The starting design is a 118-residue nanobody that sits against the helices and terminal loops of a CARD domain-containing protein, using all three CDRs and part of its framework. Every structure here is a computed model, and every effect on binding is predicted from such models rather than measured.

Target sequence: YNLKNVIAFLTDSKLEEVRAEFIKRISTTVISQLLDDLLHQRILGDEELEEVNVKNKRQDQARMLIDNVRRKGPEASRLLIDFLLARDTYLAEQLGLQNVPAD

Starting design: QVQLVESGGGLVQAGGSLRLSCVVSGSVSNVLGMGWYRQAPGKQRELVAAIVYLGSTFYVDSVKGRFTISKDNAKKTVYLQMNSLKPEDTADYFCNLVTGAGGQQEVWGQGTQVTVSS

Predicted complex (target, then binder):
Amino acid sequence: YNLKNVIAFLTDSKLEEVRAEFIKRISTTVISQLLDDLLHQRILGDEELEEVNVKNKRQDQARMLIDNVRRKGPEASRLLIDFLLARDTYLAEQLGLQNVPAD
Amino acid sequence: QVQLVESGGGLVQAGGSLRLSCVVSGSVSNVLGMGWYRQAPGKQRELVAAIVYLGSTFYVDSVKGRFTISKDNAKKTVYLQMNSLKPEDTADYFCNLVTGAGGQQEVWGQGTQVTVSS
Repeated sequence: YNLKNVIAFLTDSKLEEVRAEFIKRISTTVISQLLDDLLHQRILGDEELEEVNVKNKRQDQARMLIDNVRRKGPEASRLLIDFLLARDTYLAEQLGLQNVPAD
Repeated sequence: QVQLVESGGGLVQAGGSLRLSCVVSGSVSNVLGMGWYRQAPGKQRELVAAIVYLGSTFYVDSVKGRFTISKDNAKKTVYLQMNSLKPEDTADYFCNLVTGAGGQQEVWGQGTQVTVSS
């Protein structure tokens, strides 16, 4: 075991735990805001935004968003959580994603 | 610059307890997690416990039920509570931090010695 591998596993496991409720409850407005935030931070590229935006159903967009972020690793996953806390604090709290440490 | 400062090591009898602290000083962004490693003389450094940004924890089997990792975000500190200590726990204990900045960079402390006597 090393710390980097354990972090990657535990972080993805947390997103897996909340995935269904995230997909069920996130709004199209918040999806658009998160896509802009993640593009600005260069976590997602234009092709990945297009993959999300071409989905017709909100839940398919949410699924694509969270799964793309999960595949990019724990840095991307942390940023998704930080942006969700900023854009939809109530959803983030209900998912148990609050308690972000101050820098 | 980011520094990790461990404290709380010492000499303790078997069955005793110690609490290690790791204080993060300086500015660090995108902390992904922190952990404790230990290294006995002549042995490789091994991960003991980890805590990720959102609070999930990991323990190696040899310490499960005896050691607890926790964090205090306000104090920028990670703790290792070590109970039911055994002579086999004798080692230098090192704090390690992983940040997402610069492609998952690591920061290491200088270590604190734990010695468990019979």

Numbering runs sequentially along each chain, not by an antibody scheme. The binder's Tyr37, Leu47, Asn96 and Val98 surround target Leu3, while CDR2 lies across target Leu10 and Ile81. CDR1 meets target Arg78, and CDR3 holds target Lys4. Each step alters the parent, meaning the best design so far.

The first step is Gly33Ala in CDR1, where the glycine only grazes target Leu3 and Ile7. The variant is predicted to show weaker binding than the parent. Alanine rests against both residues, but binder Leu47 loses Leu3, suggesting that even a methyl group disturbs the fit.

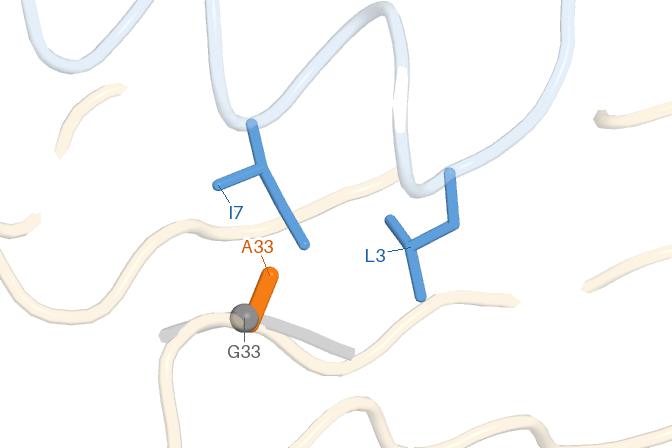
Gly33Ala, with the old residue in gray, the new in orange and target Leu3 and Ile7 in blue. Here and below, any dashes link polar atoms that lie close in one sampled model; the text counts only contacts that most of the models share.

Gly33Ile replaces the same glycine. This variant is expected to fall far short of the parent. No reliable pose emerges, probably because the branched side chain worsens the crowding begun by alanine.

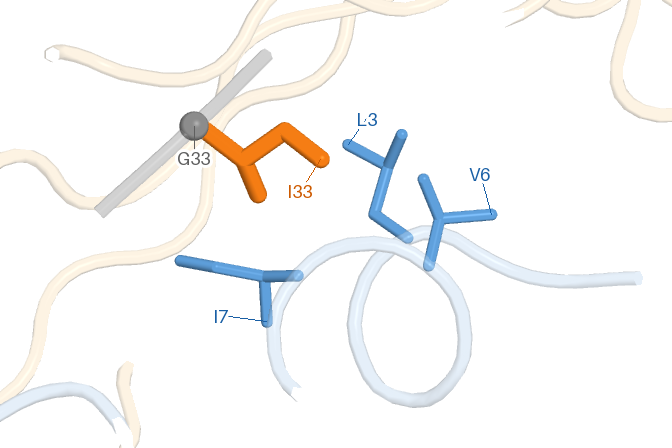
Gly33Ile beside target Leu3, Val6 and Ile7.

In Tyr53Phe+Gln104Leu, the tyrosine hydrogen-bonds to target Asp82 and touches Arg78, Ile81, Val100 and Pro101, while the glutamine has a backbone hydrogen bond to target Lys4. The pair is predicted to help binding and is carried forward. Phe53 gives up Asp82 and settles against target Thr11, Arg78 and Ile81. Leu104 keeps the backbone bond and adds packing against target Lys4 and Pro74. Better nonpolar contact at either site could explain the gain.

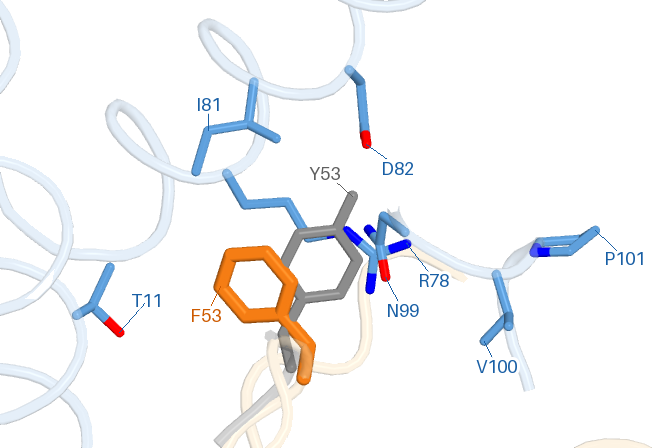
Tyr53Phe among target Thr11, Arg78, Ile81 and Asp82.

Asn30Gly+Phe53His+Thr99Ser changes that phenylalanine, an asparagine skimming target Glu75 and Arg78, and a threonine with no lasting contact. Predicted affinity falls. His53 bonds to target Asp82 but leaves Thr11 and Ile81, and binder Val31 loses its backbone bond to target Arg78. The polar bond seems a poor substitute for the lost packing.

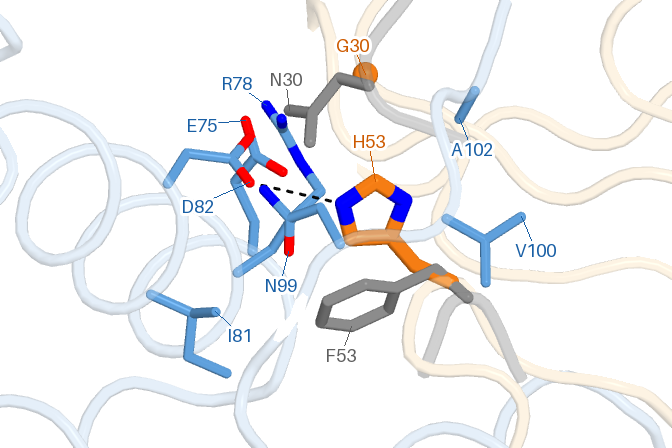
Phe53His and Asn30Gly near target Glu75, Arg78, Ile81 and Asp82.

Ser56Thr+Val98Tyr+Gly100Trp alters a serine on target Leu10, a valine on Leu3, Lys4 and Ile7, and a glycine brushing Glu75. All told, the variant is predicted to bind more weakly. The larger residues engage the same partners, but target Lys4 loses its salt bridge to binder Glu106 and its backbone bond with Leu104. Added bulk may displace the lysine.

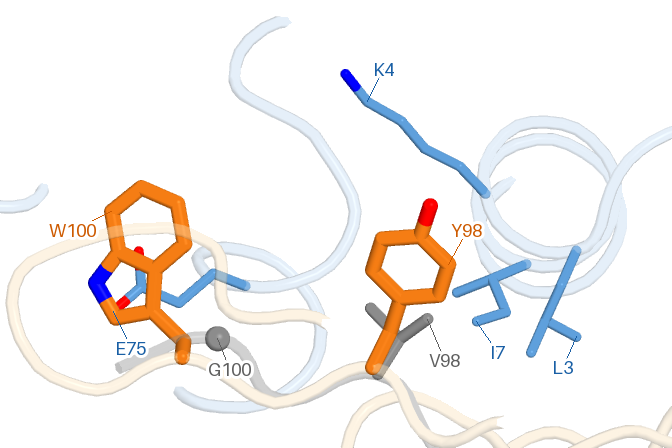
Val98Tyr and Gly100Trp with target Leu3, Lys4, Ile7 and Glu75.

In Phe58Leu+Leu97Gln+Gly100Tyr, the phenylalanine lies on target Tyr1 and Val6, while the leucine and glycine lightly touch Leu3 and Glu75, respectively. Computed association is disfavored relative to the parent. Leu58 retains only Val6, Gln97 finds no stable partner, and Tyr100 leans on Glu75. Binder Leu104 again loses its bond to target Lys4, which may contribute.

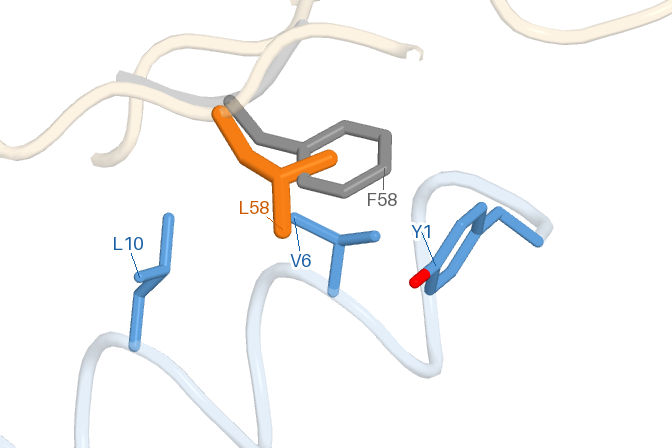
Phe58Leu near target Tyr1, Val6 and Leu10.

Gly35Trp+Gly100Glu replaces glycines in marginal contact with target Leu3 and Glu75. The variant is predicted to show far weaker binding. It has no dependable pose. Tryptophan could crowd Leu3 and glutamate could repel Glu75, but this step cannot separate the two.

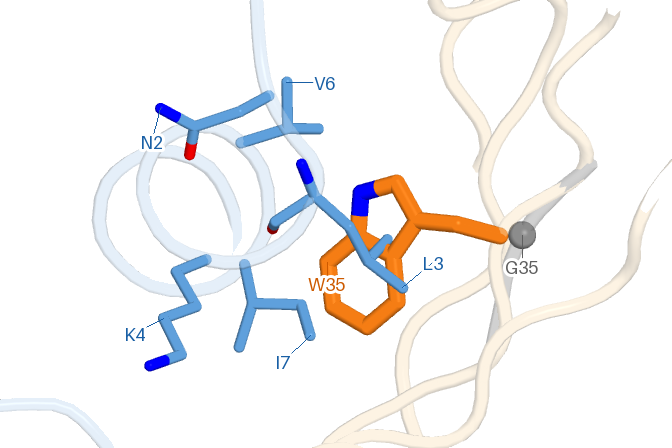
Gly35Trp laid onto the parent's pose, near target Leu3, Val6 and Ile7.

Ser56Glu+Phe58Met+Ala101Val changes the serine on target Leu10, the ring on Tyr1 and Val6, and an alanine grazing Glu75. The variant is expected to roughly equal the parent, which is retained. Those contacts persist, and binder Gly102 and Gly103 gain backbone bonds to Glu75. This may be offset by Glu56 approaching the like-charged target Glu17 and by Leu104 losing its bond to target Lys4.

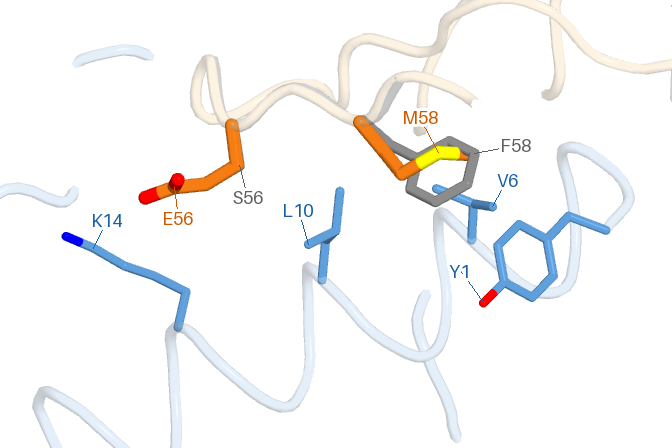
Phe58Met and Ser56Glu with target Tyr1, Val6, Leu10 and Lys14.

Asn30Gly+Phe58Gly+Thr99Ile removes the side chain skimming target Glu75 and Arg78 and the ring on Tyr1 and Val6, and replaces the unengaged threonine. The combination is predicted to help binding and becomes the parent. The new residues make little or no contact, but binder Ala50 now reaches target Val6, Val31 meets target Pro101, and Asn73 bonds to target Asn99, while Leu32 leaves target Ile7. The nanobody may be reseating toward the C-terminal loop, though no single edit can be credited.

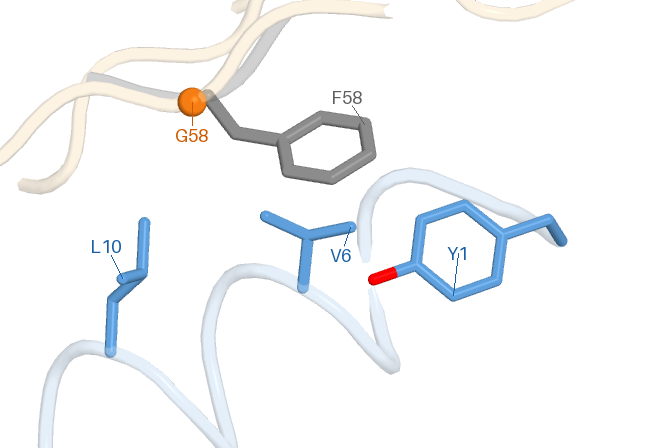
Phe58Gly near target Tyr1, Val6 and Leu10.

Ser56Phe replaces the serine resting on target Leu10. Predicted affinity falls. The ring lies against target Lys14 instead, and binder Val31 and Asn73 lose contacts with target Asn99 and Pro101. Its bulk plausibly undoes part of the reseating.

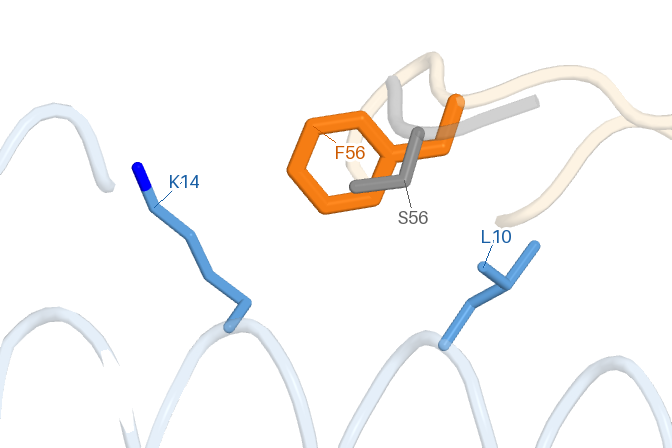
Ser56Phe with target Leu10 and Lys14.

In Phe53Tyr+Gly100Ser, the phenylalanine by now touches target Thr11, Arg78, Ile81, Val100 and Pro101, and the glycine brushes Glu75. Overall, modelled binding is weaker. Tyr53 keeps only Arg78 and Val100, and Ser100 bonds to Glu75 as binder Ala101 loses its own bond there. As with histidine, a more polar ring seems less suited to position 53, although neither edit is tested alone.

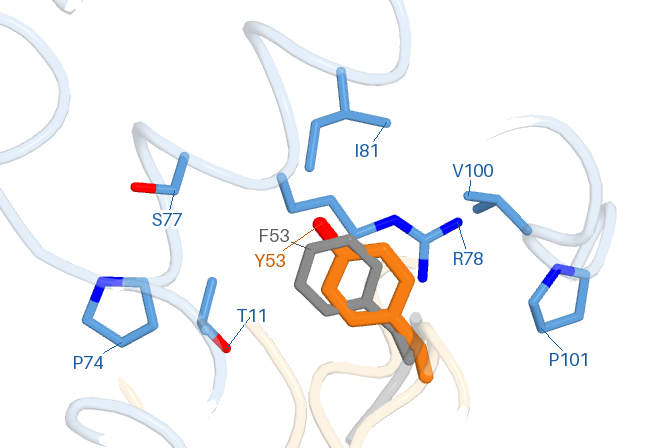
Phe53Tyr among target Thr11, Arg78, Ile81, Val100 and Pro101.

Val52Ser alters a CDR2 valine lying against target Ile7 and Leu10. Computed association is favored over the parent, and the edit is kept. Serine only skims those residues and Thr11, while binder Gly30 gains a backbone bond to target Asp103 and Val98 leaves Ile7. The local contacts do not explain the gain, which may reflect a shift in seating.

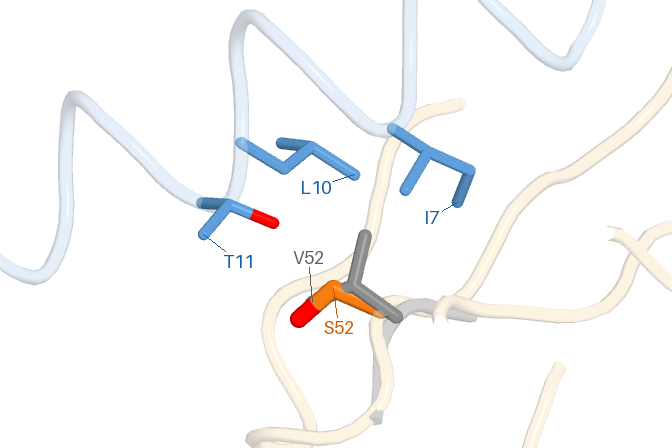
Val52Ser beside target Ile7, Leu10 and Thr11.

Gly35Ala adds a methyl group where glycine just reaches target Leu3. The variant is predicted to show much weaker binding than the parent. As with tryptophan, no reliable pose is found, suggesting that this position has no room for a side chain.

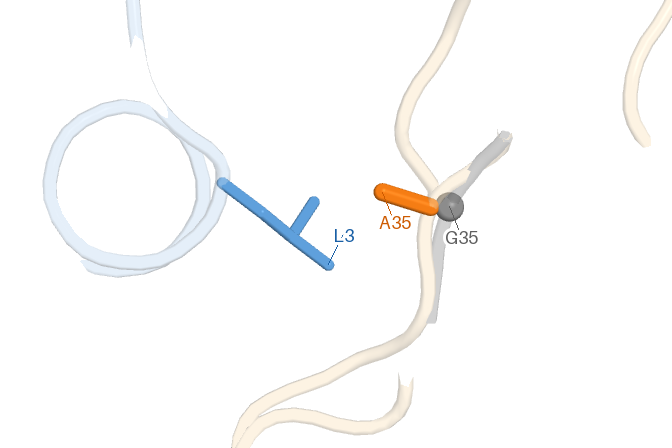
Gly35Ala laid onto the parent's pose, beside target Leu3.

Thr57Val+Gly100Ser changes residues in faint contact with target Leu10 and Glu75, respectively. The variant is expected to about match the parent and is not adopted. Val57 stays peripheral. Ser100 bonds to Glu75 while binder Ala101 and Gly102 lose their backbone bonds to it, apparently an even trade.

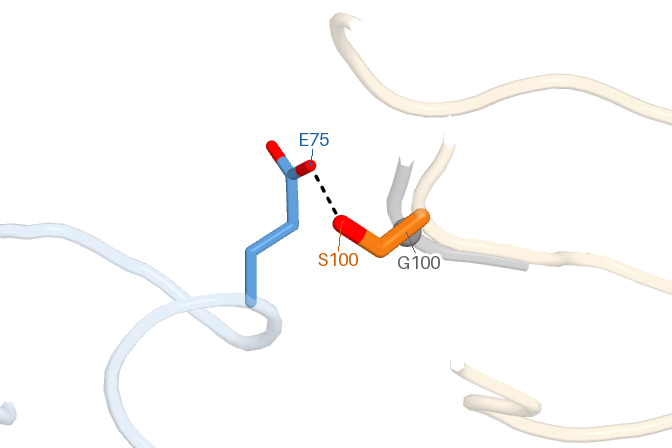
Gly100Ser with target Glu75.

Asn96Leu replaces the asparagine lying against target Leu3. The edit is predicted to hurt binding severely. No trustworthy pose remains to show why. Although leucine is a natural partner for another leucine, this site may need the smaller, flat amide or its hydrogen bonds.

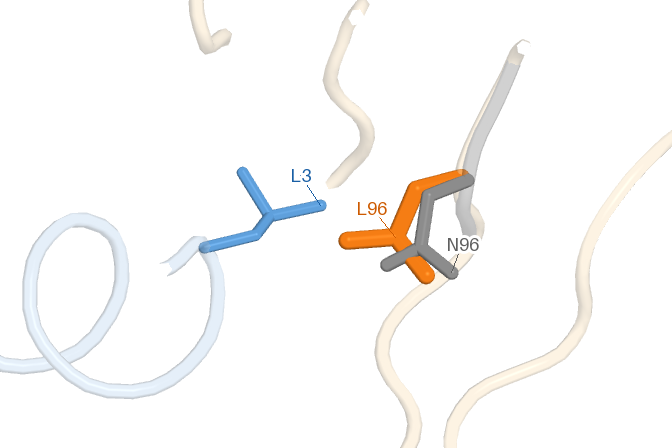
Asn96Leu laid onto the parent's pose, beside target Leu3.

In Leu32Val+Leu54Ile+Gly102Arg, the first leucine touches target Pro74, Glu75 and Arg78, the second touches Lys14, Ile81 and Leu97, and the glycine backbone bonds to Glu75. Predicted affinity roughly holds, and the parent stays. Val32 trades Glu75 and Arg78 for target Ile7, Ile54 keeps its partners, and Arg102 preserves the backbone bond while nearing the like-charged target Arg42. Small gains and losses may cancel.

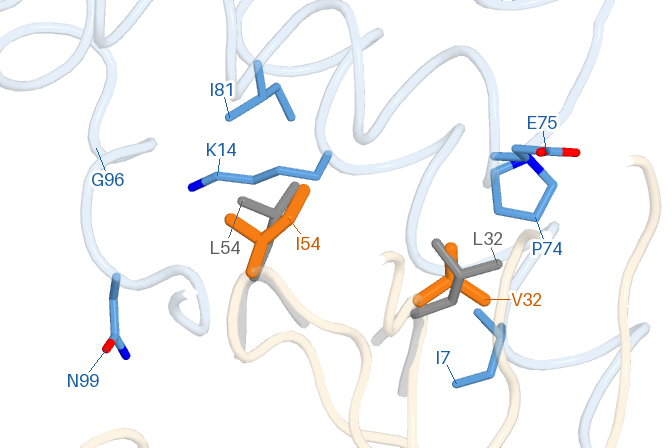
Leu54Ile and Leu32Val with target Ile7, Lys14, Pro74 and Ile81.

Ser52Gly+Val98Pro+Ala101Gly alters the serine skimming target Ile7, Leu10 and Thr11, the valine on Leu3 and Lys4, and an alanine whose backbone bonds to Glu75. Taken together, the edits leave modelled binding far weaker, with no credible pose. Proline may distort the strand beside Leu3 and the glycines may loosen their loops, but the effects cannot be separated.

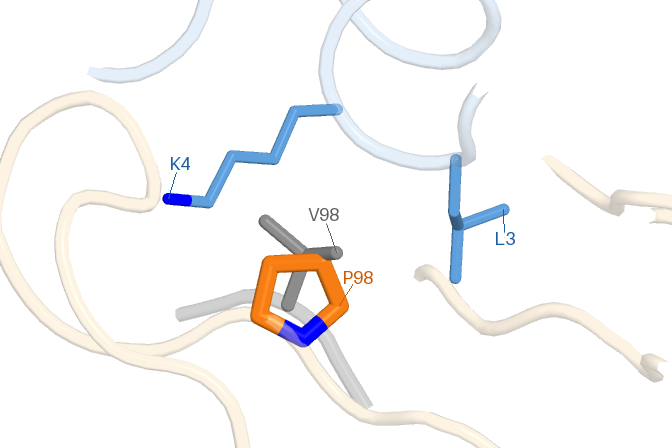
Val98Pro laid onto the parent's pose, with target Leu3 and Lys4.

Leu32Tyr+Ser52Val+Leu104Val changes the leucine on target Pro74, Glu75 and Arg78, the same lightly engaged serine, and the leucine holding Lys4 and Pro74. Computed association is strongly disfavored. Tyr32 touches only target Ile7 and Glu75, Val52 regains Ile7 and Leu10, and Val104 loses Pro74 and the bond to Lys4. Bonds to target Asn99 and Asp103 also disappear. Reversing Val52Ser probably accounts for part of the loss.

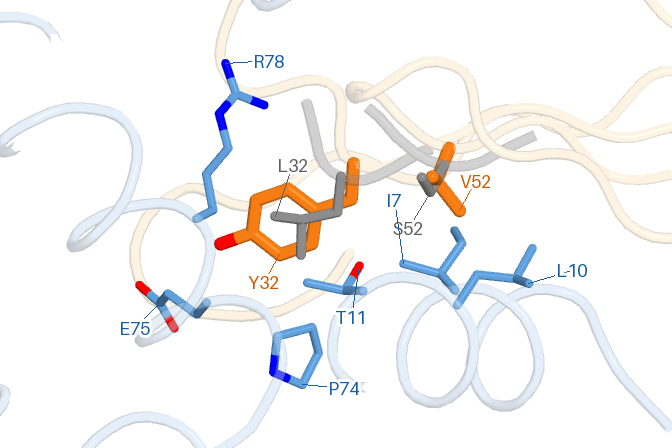
Leu32Tyr and Ser52Val among target Ile7, Leu10, Pro74, Glu75 and Arg78.

Ser52Thr adds a methyl group to the serine near target Ile7, Leu10 and Thr11. The variant is expected to show binding on par with the parent, which is retained. Thr52 meets Leu10 as binder Ser56 leaves it. Because threonine is close to valine in size, the hydroxyl may matter more here than smallness.

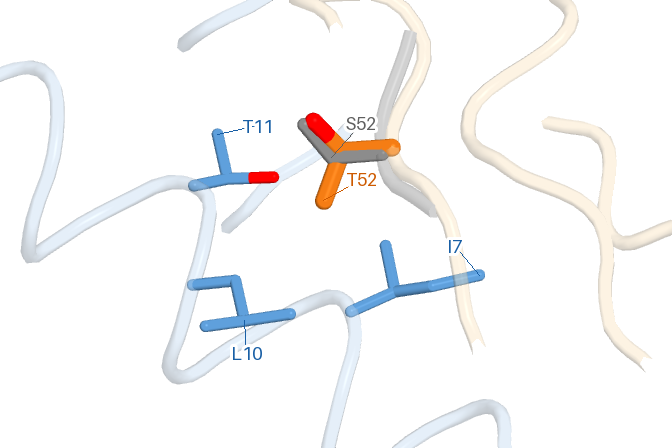
Ser52Thr beside target Ile7, Leu10 and Thr11.

The best design overall carries Asn30Gly+Val52Ser+Tyr53Phe+Phe58Gly+Thr99Ile+Gln104Leu. It is predicted to bind far better than the start, with a confidently modelled interface.

Final design: QVQLVESGGGLVQAGGSLRLSCVVSGSVSGVLGMGWYRQAPGKQRELVAAISFLGSTGYVDSVKGRFTISKDNAKKTVYLQMNSLKPEDTADYFCNLVIGAGGLQEVWGQGTQVTVSS

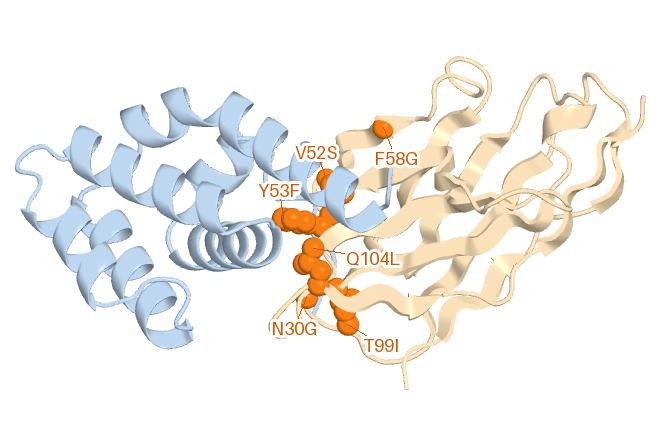
The final complex, with the target in pale blue, the binder in pale orange and side chains that differ from the start as orange spheres.

The predictions favor, above all, a close fit around target Leu3. Binder Tyr37, Leu47, Asn96 and Val98 supply the contacts, while Gly33 and Gly35 appear to supply the space. Even alanine is disfavored at either glycine, as is leucine at 96. In CDR3, the favored design uses Leu104 to hold target Lys4 and Pro74, and the backbone of residues 101 to 103 to bond with target Glu75. No variant with a side chain at 100 improves on its parent, and those with tyrosine or proline at 98 fare worse.

Around target Arg78 and Ile81, the predictions favor nonpolar binder residues: phenylalanine at 53 and medium-sized aliphatic side chains at 32 and 54, though this evidence comes from combined edits. Near target Leu10, they favor serine or threonine at 52 and disfavor phenylalanine at 56, while the ring at 58 is dispensable. Contact from CDR1 and framework Lys71 and Asn73 with the target's C-terminal loop also appears worth preserving. Added bulk that gains one local contact at the expense of this wider fit is best avoided.